Designing a nanobody against a Nitrospira DUF3617 family protein

The target was a DUF3617 family protein from Nitrospira sp.: MQIYPCYWVFTIVSTLAFFPVSNSLAEEAIQQGQWRTTEEVLEMVNPLLAPEMIEKRKSTPMTVEFCVRSNSLETLLGVGKDKHGLCEGPINIGMGKISIQRTCTTGLGKSIQKIDGTYTPTRVERIREDTTDTPKGKIHMKTKAVIERIGGECKP

The starting binder was this nanobody, numbered sequentially along its chain: QVQLQESGGGLVQAGGSLRLSCAVSGSSFSPLYEGWYRQAPGKQREFVASIILGNIPIYRDSVKGRFTISRDNAKNTVYLQMNSLKPEDTAVYYCNAGFLNPGAGFNWQYYWGQGTQVTVSS

Modelled complex:
Amino acid sequence: MQIYPCYWVFTIVSTLAFFPVSNSLAEEAIQQGQWRTTEEVLEMVNPLLAPEMIEKRKSTPMTVEFCVRSNSLETLLGVGKDKHGLCEGPINIGMGKISIQRTCTTGLGKSIQKIDGTYTPTRVERIREDTTDTPKGKIHMKTKAVIERIGGECKP
Amino acid sequence: QVQLQESGGGLVQAGGSLRLSCAVSGSSFSPLYEGWYRQAPGKQREFVASIILGNIPIYRDSVKGRFTISRDNAKNTVYLQMNSLKPEDTAVYYCNAGFLNPGAGFNWQYYWGQGTQVTVSS
Repeated sequence: MQIYPCYWVFTIVSTLAFFPVSNSLAEEAIQQGQWRTTEEVLEMVNPLLAPEMIEKRKSTPMTVEFCVRSNSLETLLGVGKDKHGLCEGPINIGMGKISIQRTCTTGLGKSIQKIDGTYTPTRVERIREDTTDTPKGKIHMKTKAVIERIGGECKP
Repeated sequence: QVQLQESGGGLVQAGGSLRLSCAVSGSSFSPLYEGWYRQAPGKQREFVASIILGNIPIYRDSVKGRFTISRDNAKNTVYLQMNSLKPEDTAVYYCNAGFLNPGAGFNWQYYWGQGTQVTVSS
């Protein structure tokens, strides 16, 4: 005589405590569709570049549209898919807040990536800082972006 | 389109030497850096060496004094001279280059080669 059937019924009753609606909704931080990023440079220091190139980048806001085919905010932010294992550090996303700090190994040196911001299913506002110590000095870039859904259907 | 082509890998006995080459083609912009990473089976890819603007080298501590990175500007080629090789240096070696492309709003563009096997037998 097997006890598994009785223990299976008991397990089903127990799993009601593990079915918070938030579990399936927590994996859908953003909606798919057509999105737009508007990015501006707040700070830029790069001793490897001519000052004129730095000024041009600082004065030129970037706007780009793209298709989002994932509900993952980590994917949208370009984090959490470090396929080469070159970045380490916490990725904290939840409750409408973004707080990320990672250290990445790059050909220029060790880089500290910091991303802070807020989100809804259709809009992300974030500040990103990347700081790299190189033999020639510190490279630093701070950007502000608004990343927002502008339509439910992606352009072909 | 930027292409990175590695060569010079092979089998060598411990204490031996190899020179890896990475030819960079398909770009009208010079890279900000070129370099080498390696990946042993079951391990994460790790930094080995880089050369910034063709003349500023950076090395992983475990290869300092044994490995030398250099660039031939006329051939647009980066070299990794590997001396005093150890079995622990056995890995697939990948060339990597980073570009800051002015025509793309100074966005970073990163490229990887296909890799070349280095096997150091004891």

All structures and outcomes here were predicted by computation at the binding interface, not measured.

1. The first design made the replacement Ile56Thr in the binder's CDR2, where isoleucine lay against target Pro135 and Lys136. The replacement boosted predicted affinity and was carried forward. Threonine kept both contacts and added a hydrogen bond to Lys136. Its branched shape and hydroxyl probably suited a loop offering both a nonpolar ring and a polar partner.

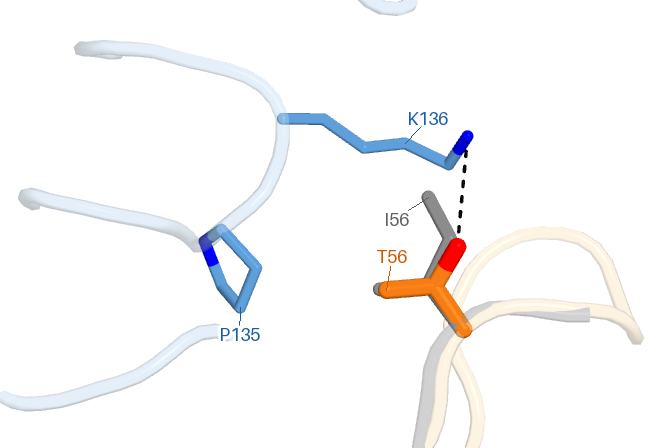
Ile56Thr beside target Pro135 and Lys136, with the old side chain gray, the new one orange and target residues blue. Each close-up shows one of several predicted models, with close polar atoms joined by dashes; only those that persist from model to model count as bonds in the text.

2. Tyr33Ser/Leu53Glu/Asn55Lys altered CDR1 and CDR2. Tyr33 had rested on target Gly107 and Leu108, Leu53 had touched target Leu48 and Lys136, and Asn55 had hydrogen-bonded to that lysine. The variant was predicted to bind far less strongly than the best design so far and was dropped. It could not be placed reliably on the target. Lost nonpolar surface, or repulsion between lysines, may have contributed.

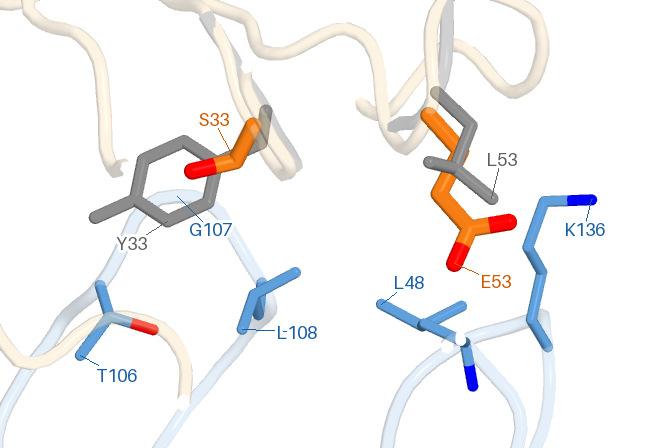
Leu53Glu and Tyr33Ser overlaid on the earlier pose, near target Leu48, Gly107, Leu108 and Lys136.

3. Leu32Arg/Tyr33Trp/Asn55Gln/Thr56Ser changed two CDR1 residues covering target Leu48, Gly107 and Leu108, and two CDR2 residues hydrogen-bonded to target Lys136. Judged against the best design so far, it conferred greatly diminished predicted binding and was discarded. No dependable arrangement emerged. Charge and extra bulk may have fitted poorly against the target's leucines.

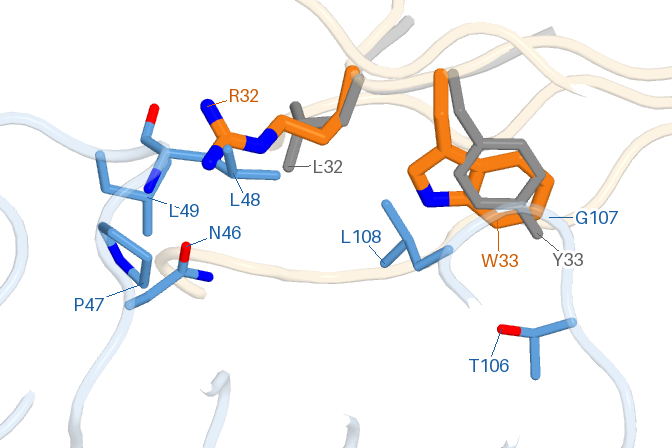
Tyr33Trp and Leu32Arg overlaid on the earlier pose, near target Leu48, Leu49, Gly107 and Leu108.

4. Pro102Glu replaced a CDR3 proline that had no consistent contact with the target. Predicted binding was about on par with that of the best design so far, so proline stayed. The glutamate found no steady partner either, which probably explained the small effect.

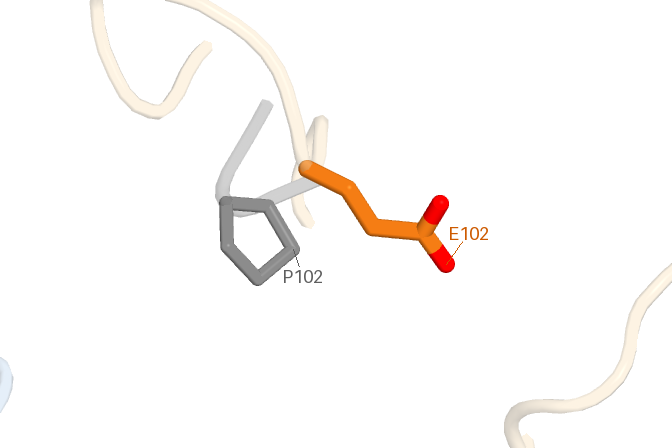
Pro102Glu, with no target residue near enough to draw.

5. In Leu32Gln/Ile58Thr/Gly105Asp/Asn107Ser, the old leucine had touched target Leu48, and the isoleucine target Leu108 and Pro135. The glycine backbone had hydrogen-bonded to target Arg57, while the asparagine had grazed target Met62. The replacements severely compromised predicted affinity and were rejected. The modelled complex was uncertain, but making two hydrophobic contacts polar was one plausible cost.

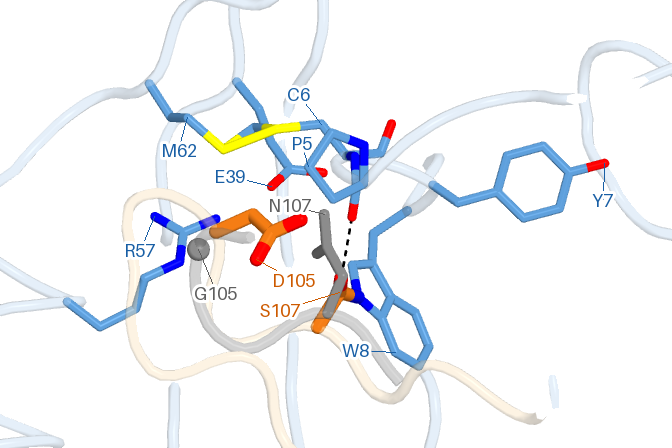
Gly105Asp and Asn107Ser, with target residues including Glu39, Arg57 and Met62.

6. Ser30Ile changed a CDR1 serine with no regular partner on the target. The variant was predicted to bind far less strongly than the best design so far and was set aside. It had no trustworthy placement, and the serine's contacts did not explain the loss.

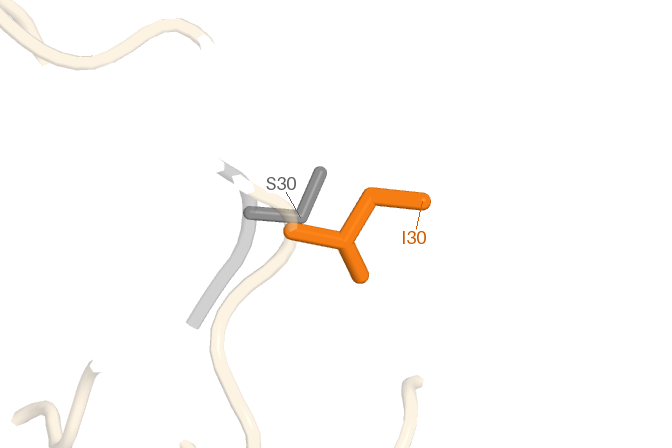
Ser30Ile overlaid on the earlier pose, with no target residue near enough to draw.

7. Tyr33Trp/Leu53Glu/Phe106Leu replaced the tyrosine over target Gly107 and Leu108, the leucine beside target Leu48 and Lys136, and a CDR3 phenylalanine against target Met53 and Arg57. Relative to the best design so far, it conferred much weaker predicted binding and was not kept. Its new contacts could not be assigned with confidence. Changing side-chain shape or polarity at three packing sites may have spoiled the fit.

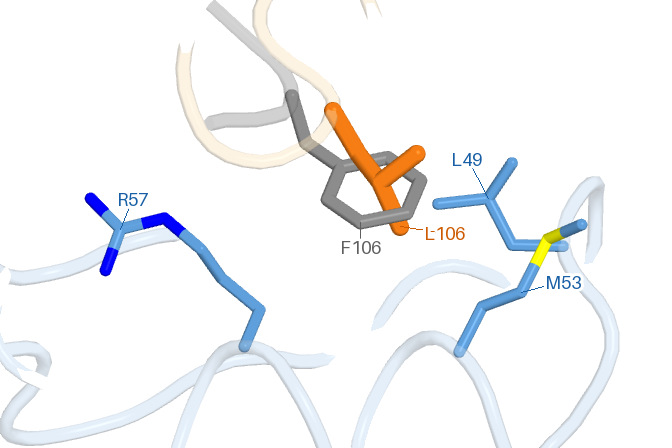
Phe106Leu overlaid on the earlier pose, near target Leu49, Met53 and Arg57.

8. Pro102Glu/Ala104Arg/Asn107Arg lay within CDR3, where the proline lacked a steady contact and the other two residues only brushed target Met62. Predicted binding was better than that of the best design so far, and all three replacements were kept. Glu102 now lay against target Met53 and Arg107 against Met62, while Arg104 remained marginal. Longer side chains probably reached more target surface. Since Pro102Glu alone had changed little, the gain appeared to need at least one arginine.

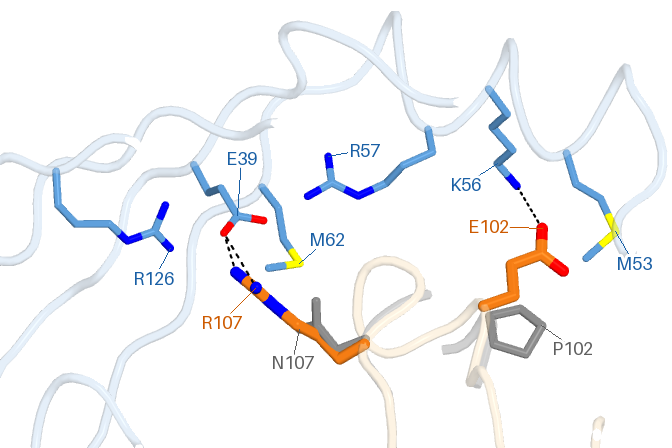
Asn107Arg and Pro102Glu, with target residues including Glu39, Met53, Lys56 and Met62.

9. Arg104Ser/Phe106Thr/Arg107Gln exchanged both arginines near target Met62 and the ring resting on target Leu49, Met53 and Arg57. The replacements compromised predicted affinity and were dropped. The binder shifted, leaving Thr106 without a steady contact. Ser104 only skimmed target Glu39 and Val64, and Gln107 target Asp130 and Met141. The smaller side chains probably could not fill the space against the target's helix and strands.

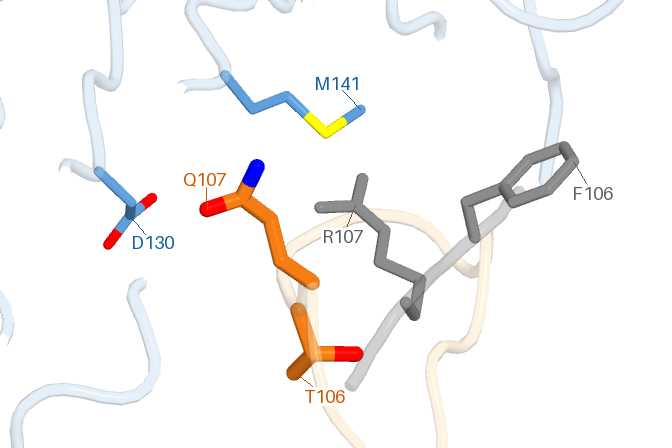
Phe106Thr and Arg107Gln near target Asp130 and Met141, with the old binder overlaid on the new pose.

10. Tyr33Phe/Leu100Arg/Gly105Ala/Arg107Gln changed the tyrosine on target Gly107 and Leu108, along with CDR3 residues contacting target Leu49, Arg57 and Met62, respectively. The variant was predicted to bind much less strongly than the best design so far and was discarded. No reliable complex was obtained. A charge beside Leu49 might have been unfavorable, but no replacement could be singled out.

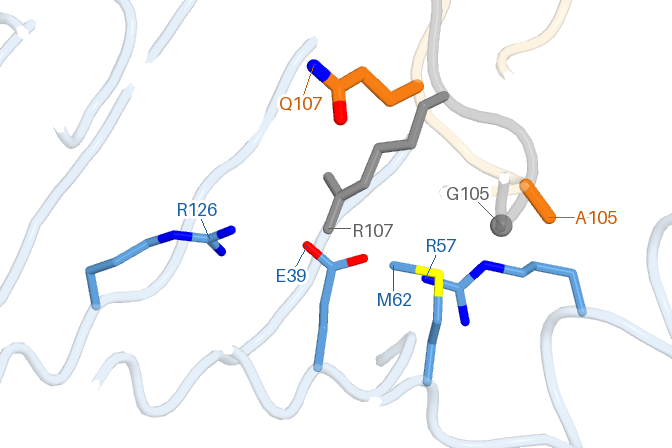
Arg107Gln and Gly105Ala overlaid on the earlier pose, near target Glu39, Arg57, Met62 and Arg126.

11. Gly103Ser/Tyr110Gln altered two CDR3 residues, neither in steady contact with the target. Judged against the best design so far, the pair conferred improved predicted binding and was retained. Ser103 just reached target Met62, and Gln110 still had no partner. Elsewhere, binder Leu32 met target Leu108, and binder Arg107 gained a hydrogen bond to target Thr143, though it also approached the like charge of target Arg128. The benefit may have come indirectly, through loop shape.

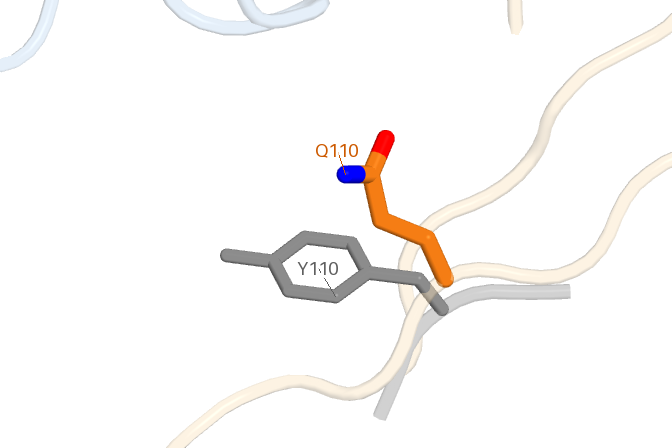
Tyr110Gln, with no target residue near enough to draw.

12. Tyr33Phe/Ser50Arg/Ile58Leu/Phe106Leu spanned all three CDRs. Tyr33 had covered target Gly107 and Leu108, and Ser50 had hydrogen-bonded to that glycine's backbone. Ile58 had touched target Leu108 and Pro135, and Phe106 target Met44, Met53 and Arg57. Predicted binding was worse than that of the best design so far, which stood. In a shifted pose, Phe33 and Arg50 preserved the old contacts, but Leu58 lost its partners and Leu106 kept only Met53. This suggested that shape mattered as well as hydrophobicity.

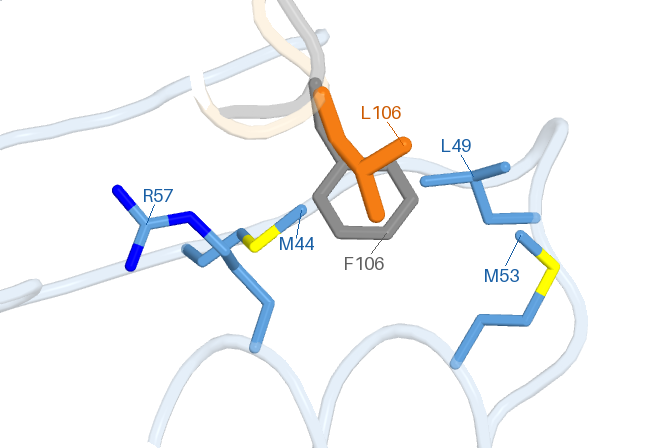
Phe106Leu with target Met44, Leu49, Met53 and Arg57.

13. Leu32Gly/Tyr33Asp/Arg107Gly replaced the CDR1 pair covering target Leu48, Gly107 and Leu108, plus an arginine by then forming a salt bridge with target Glu39 and a hydrogen bond with target Thr143. The replacements sharply compromised predicted affinity and were rejected. The binder's position became uncertain, plausibly because nonpolar packing and polar pairing were removed together.

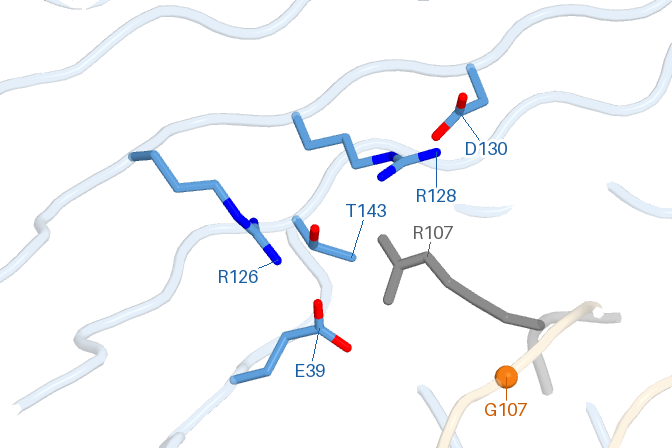
Arg107Gly overlaid on the earlier pose, near target Glu39, Arg126, Arg128, Asp130 and Thr143.

14. Ser30Ile/Pro31Ile/Leu100Val/Trp108Ile changed two CDR1 residues without steady contacts, a leucine on target Leu49 and a tryptophan on target Leu108. The variant was predicted to bind more strongly than the best design so far and took its place. Ile30 met target Met53 and Ile108 met target Ile139, while Val100 only grazed Leu49 and Ile31 had no partner. New salt bridges joined binder Glu102 to target Lys56 and binder Arg107 to target Asp130. Smaller CDR3 side chains may have let the loop settle differently. Ser30Ile had fared badly alone, so its effect apparently depended on the surrounding sequence.

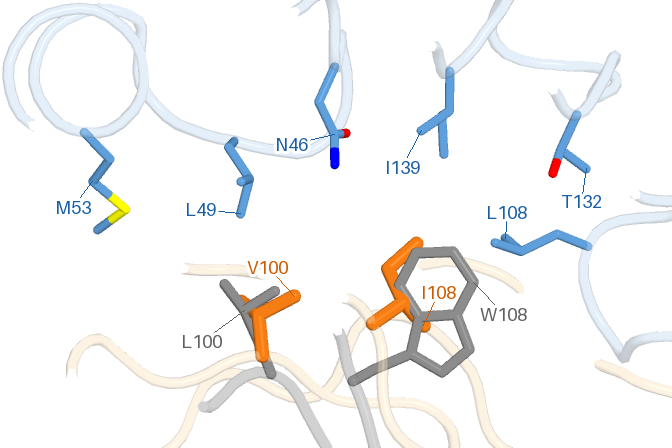
Trp108Ile and Leu100Val, with target residues including Leu49, Met53, Leu108 and Ile139.

15. Leu32Val/Ser50Gln/Gly105Leu replaced residues that had contacted target Leu48, Gly107 and Arg57, respectively. Compared with the best design so far, it conferred greatly diminished predicted binding and was dropped. Val32 still touched Leu48, the hydrogen bonds to Gly107 and Arg57 survived, and Leu105 added contacts with target Glu39, Met62 and Val64. However, binder Tyr37 lost target Leu86, and binder Leu53 lost target Leu48 and Lys136. Added bulk may have gained local contacts at the expense of packing elsewhere.

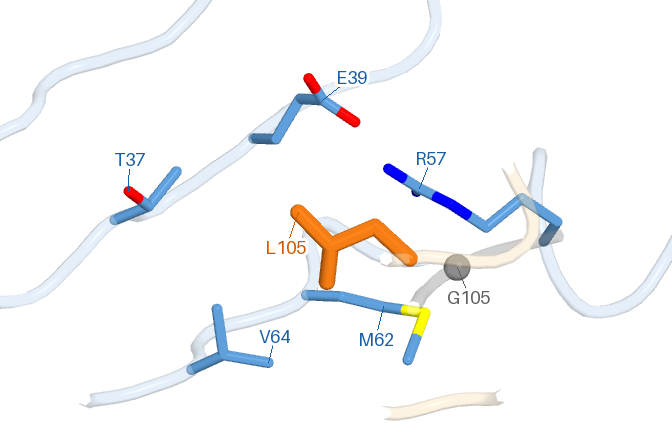
Gly105Leu with target Thr37, Glu39, Arg57, Met62 and Val64.

Design 14 was the best overall, combining the replacements from designs 1, 8, 11 and 14, and was predicted to bind far better than the start: QVQLQESGGGLVQAGGSLRLSCAVSGSSFIILYEGWYRQAPGKQREFVASIILGNTPIYRDSVKGRFTISRDNAKNTVYLQMNSLKPEDTAVYYCNAGFVNESRGFRIQQYWGQGTQVTVSS

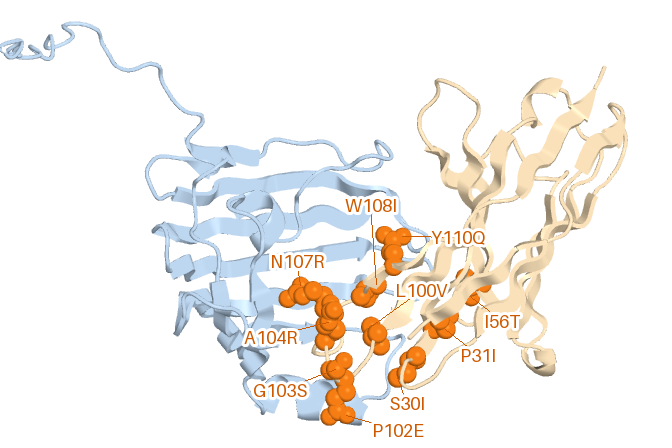
The final complex, with the target pale blue, the binder pale orange and side chains that differ from the start as orange spheres.

The predictions favored hydrophobic cover for target Leu48, Leu108 and Pro135, supplied by binder Leu32, Tyr33, Ile52, Leu53 and Ile58. Beside these, small polar residues made hydrogen bonds: binder Ser50 to the backbone of target Gly107, and binder Asn55 and Thr56 to target Lys136. Thr56 was the only improvement shown in isolation. The binder's framework also took part, with Tyr37, Arg45 and Trp112 against the target's His84 to Leu86 loop.

In CDR3, the predictions favored an aromatic Phe106 against target Leu49, Met53 and Arg57, and glycine at position 105. The best model also had a compact hydrophobic Ile108 against target Ile139, an acidic Glu102 facing target Lys56, and a long, basic Arg107 reaching target Glu39 and Asp130.

The predictions disfavored designs that made binder positions 32, 33, 53 or 58 more polar, enlarged Ser50 or Gly105, or removed the Phe106 ring. Those replacements always came in groups, so each individual warning remained an inference.